Designing a minibinder for a DUF1492 domain-containing protein

Our target is a DUF1492 domain-containing protein: METVKEENEKKKEYLKQYGKALRQEKRIEEELERLKLDRMLPGALAADGLPKSSNLSDLSDYAAEVDEQERKLVEQRKKRVRIRTEIRERIEQMEDETEKDILTYHYIDLMRWKEICARTGYCWQYVHKKHSDALKKFKYAIECDTQPVI

Our starting binder is: GPSLQAVLRAMRRLLRYLIRKYPDSDVSDILSEILDDAEDLLERGDDTTDEDVEEVFEMVVQIMKDNGLFGPGIDNYEDLIAAADYADSLQ

Every structure and binding effect here is predicted by computer, not measured in a laboratory.

We begin with E55→W, in the binder's third helix. The glutamate rests against target R112 and K114 and hydrogen-bonds to the backbone of W113 and K114. On assessment, this candidate is predicted to perform like the parent, our best design so far, which we keep. Tryptophan lies against target W113 and K114 without those hydrogen bonds, and salt bridges to target R27 and K114 disappear elsewhere. Its packing, plus a new hydrogen bond from binder S28 to target K5, may offset the losses.

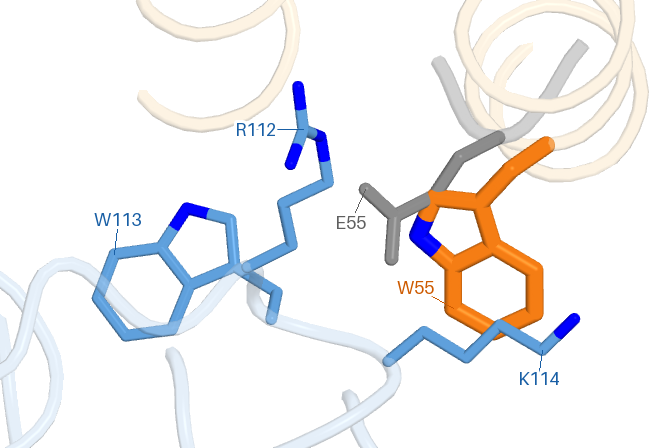
E55→W beside target R112, W113 and K114, with the old side chain gray, the new one orange and target residues blue. Each close-up shows one of several predicted models, with close polar atoms joined by dashes; only those that persist from model to model count as bonds in the text.

Next comes D36→Q + R44→Y + D52→Q. In helix 2, binder D36 pairs with target K16 near K12 and E9, and binder R44 touches target R23. In helix 3, D52 pairs with target R112. Predicted engagement of the target wanes sharply, and the binder cannot be placed reliably. Losing salt bridges may be responsible, but we cannot single out one mutation.

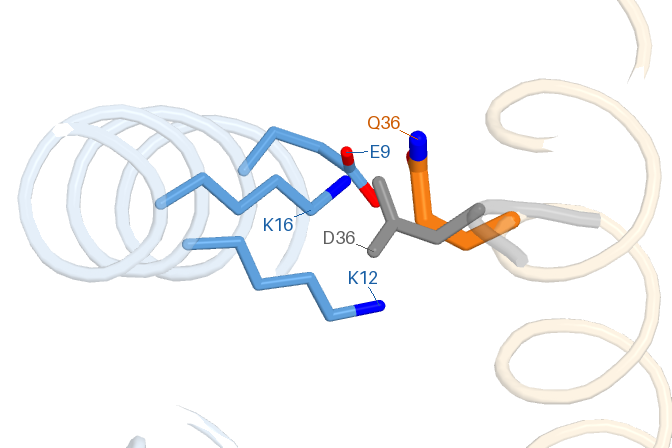
D36→Q with target E9, K12 and K16.

E55→I again replaces the glutamate that bonds to the target backbone at W113 and K114. With this mutation, the binder is predicted to bind less tightly, and its position is uncertain. Isoleucine's side chain cannot form those bonds and perhaps lacks tryptophan's broad surface to compensate.

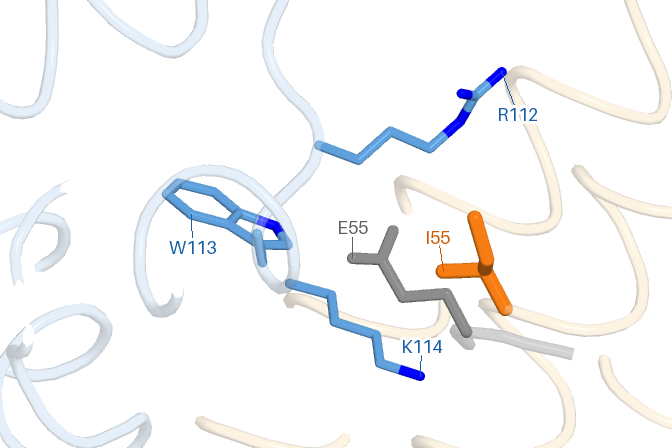
E55→I with target R112, W113 and K114.

Now consider I19→V + D52→L + E55→R. Binder I19, in helix 1, has no lasting target contact, while the two acids meet the target from R112 to K114. In summary, we get a large predicted setback, with no dependable bound arrangement. Removing acids and adding arginine plausibly suits this positive patch poorly, though the individual effects are unresolved.

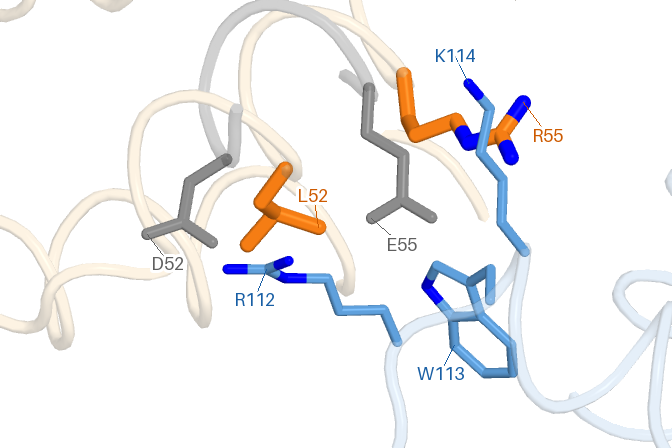
E55→R and D52→L, laid onto the parent's pose, with target R112, W113 and K114.

D29→E lengthens a helix 2 side chain that makes no consistent contact with the target. Owing to this mutation, the modelled complex strengthens, and the candidate becomes the parent. Binder E29 hydrogen-bonds to target S132 and forms a salt bridge with K136. One extra methylene apparently brings the same charge within reach.

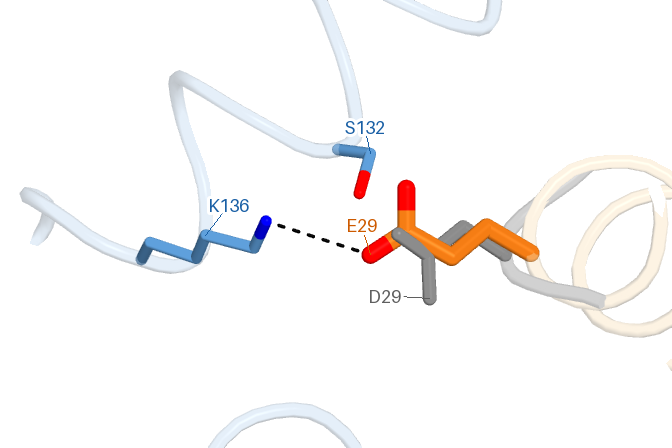
D29→E with target S132 and K136.

To that we add R44→L + Q62→D + M64→V. Binder R44 lies against the like-charged target R23. In helix 3, Q62 touches target W124, and binder M64 has no regular target partner. This candidate is predicted to outperform the parent by far, so all three mutations carry forward. Binder L44 keeps the contact with R23 without a positive charge, D62 adds a hydrogen bond to target W124, and V64 stays out of contact. Helix 2 also gains packing against target K129 and S132, although polar contacts to K16 and Q125 drop out. Relieved repulsion and the new hydrogen bond are plausible contributors, but neither is tested alone.

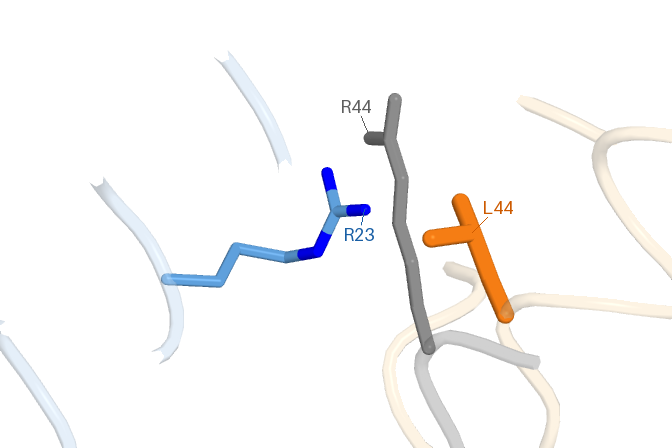
R44→L with target R23.

Our next candidate is E29→W + D62→N + I63→L. Binder E29 now pairs with target K129 and K136 and bonds to S132, while binder D62 and I63 both meet target W124. Computed engagement falls steeply. W29 leans on target H128 and K129 but loses the polar contacts, and neither N62 nor L63 holds on to the target. Losses at either site could account for the drop.

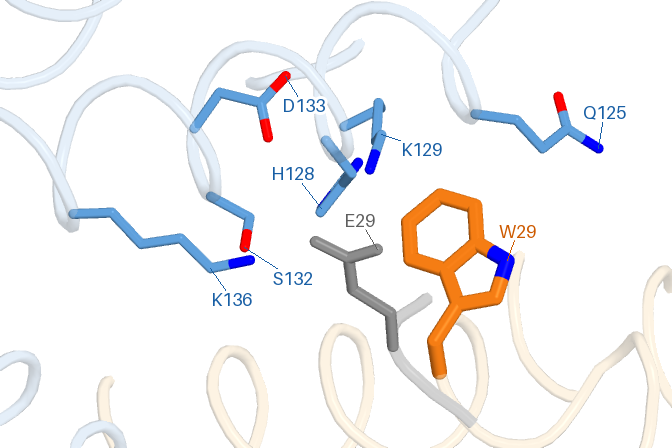
E29→W with target residues including H128, K129, S132 and K136.

Within helix 2, we try I34→L + E43→R + L44→F. I34 touches target W124, E43 pairs with target K16 and K20 near E13, and L44 rests on target R23. With these mutations, the binder is expected to bind far less tightly. Binder L34 and F44 keep their predecessors' partners, but R43 puts a positive charge beside target K16, and some packing on K129 and S132 goes. The charge reversal is the natural suspect, though it is not isolated.

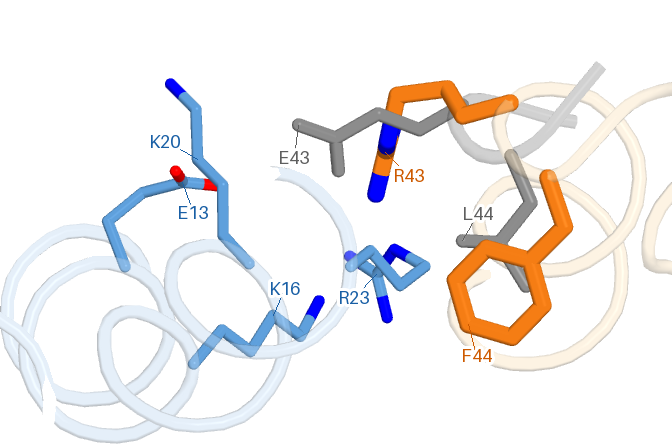
E43→R and L44→F with target E13, K16, K20 and R23.

E29→A trims the side chain that reaches target K129, S132 and K136. The prediction, in short, is a setback. Alanine makes no lasting contact, and neighboring binder residues I30 and E33 lose some packing. This supports the idea that the glutamate's polar contacts help secure this end of the helix.

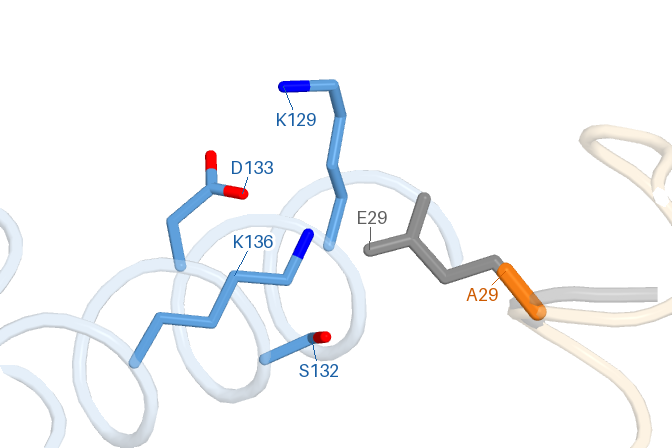
E29→A with target K129, S132, D133 and K136.

Farther along helix 2, D40→S replaces an acid that pairs with target K12 and K16. As a result, the modelled complex weakens. Serine hydrogen-bonds to K16, but a neutral hydroxyl probably substitutes poorly for a charge between lysines. Binder D36 picks up target K12, while binder E43 loses its salt bridge to K16.

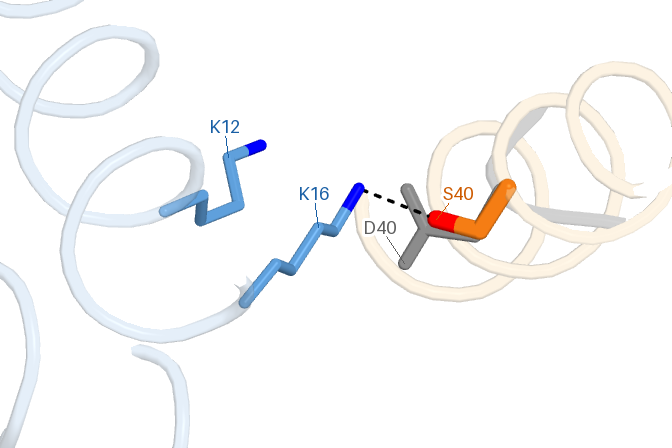
D40→S with target K12 and K16.

We turn to L44→G + E51→Q + E58→S. L44 contacts target R23, and in helix 3, E51 grazes target R112 and E58 pairs with target K114. The candidate is predicted to underperform the parent by a wide margin. Binder Q51 settles against R112, but G44 lets go of R23 and S58 only brushes K114. Lost packing, a lost salt bridge and glycine's tendency to loosen helices could all contribute.

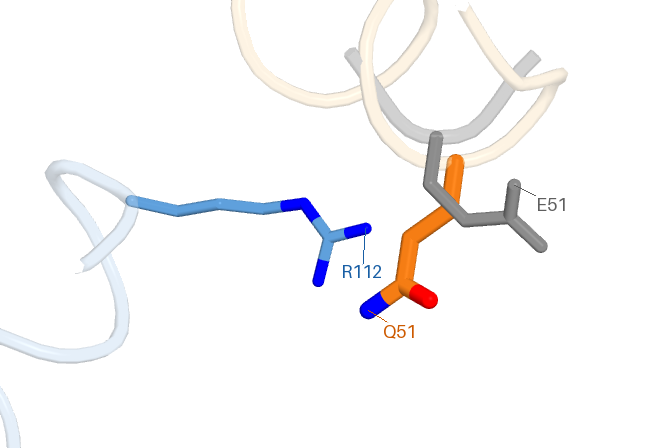
E51→Q with target R112.

L44→E puts an acid in place of the leucine lying against target R23. Predicted engagement wanes greatly. We might expect a salt bridge, yet the glutamate finds no stable partner. This position seems to depend more on fitting against the arginine's side chain than on matching its charge.

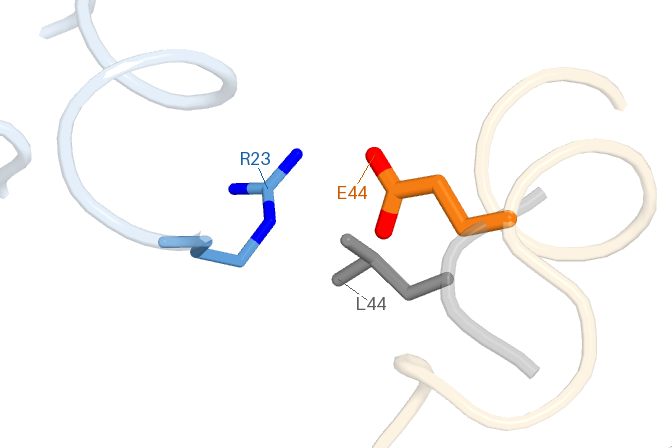
L44→E with target R23.

E29→D restores the starting residue where glutamate meets target K129, S132 and K136. With aspartate, the binder appears in the model to bind less tightly. D29 manages a salt bridge to target K136 in this parent, but misses K129 and S132. Reach apparently matters as well as charge.

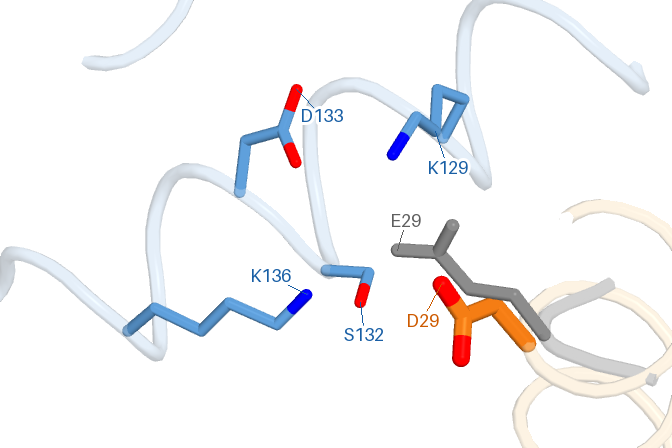
E29→D with target K129, S132, D133 and K136.

Now take D37→N + E55→Q + M59→L. Binder D37, in helix 2, hydrogen-bonds to target W113 and H128, and E55 bonds to the target backbone. M59, in helix 3, nestles among target W113, W124 and H128. The predicted verdict is a large setback, with no trustworthy placement of the binder. These conservative changes all fall around target W113 and may disrupt that site together, but we cannot apportion the effect.

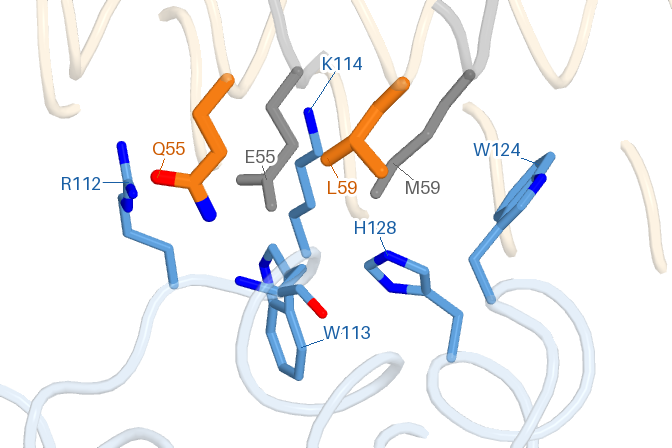
E55→Q and M59→L with target R112, W113, K114, W124 and H128.

M59→F changes only that methionine among target W113, W124 and H128. Owing to this mutation, the computed complex strengthens, and we keep it. Phenylalanine retains those partners and adds target K114, although binder I30 and E33 lose packing on target H128 and H131, respectively. A broad, rigid ring probably fills this aromatic site better than a flexible chain.

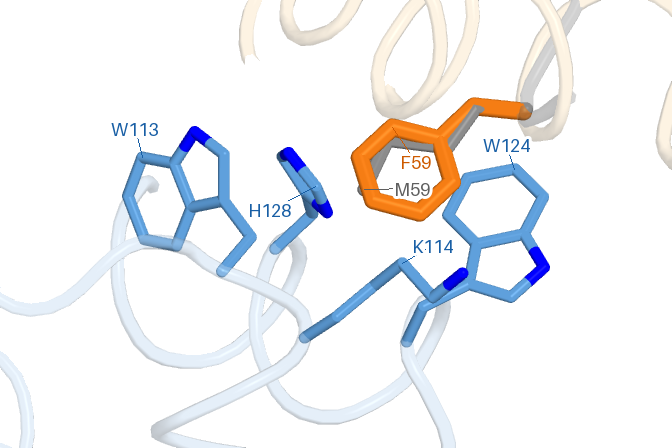
M59→F with target W113, K114, W124 and H128.

The best design therefore carries D29→E + R44→L + M59→F + Q62→D + M64→V. Its interface is confidently modelled, and it is predicted to bind far better than the start.

Its sequence is: GPSLQAVLRAMRRLLRYLIRKYPDSDVSEILSEILDDAEDLLELGDDTTDEDVEEVFEFVVDIVKDNGLFGPGIDNYEDLIAAADYADSLQ

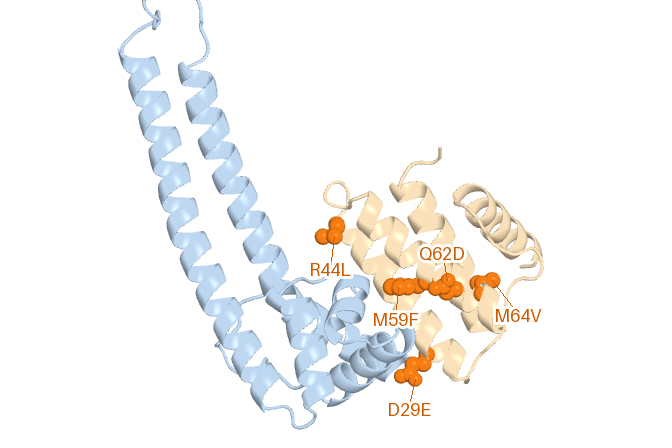
The whole final complex, with the target pale blue, the binder pale orange and side chains that differ from the start as orange spheres.

So what does this target want? The predictions favor a binder whose second and third helices cover the target's W113, W124 and H128. Phenylalanine suits binder position 59, with I30, I34 and I63 alongside it on target W124. Binder D37 and D62 hydrogen-bond to the aromatic cluster, and E55 to the nearby target backbone. Opposite target R23, leucine is the favored residue at position 44.

Around that packing, the predictions favor acids facing the target's lysines and arginines. The clearest cases are a long glutamate at binder position 29 and an aspartate at 40, while support for E43, D52 and E58 comes only from combined mutations. They argue against shortening E29, neutralizing D40, or placing glutamate at 44 or isoleucine at 55, and more tentatively against adding positive charge or removing several acids at once.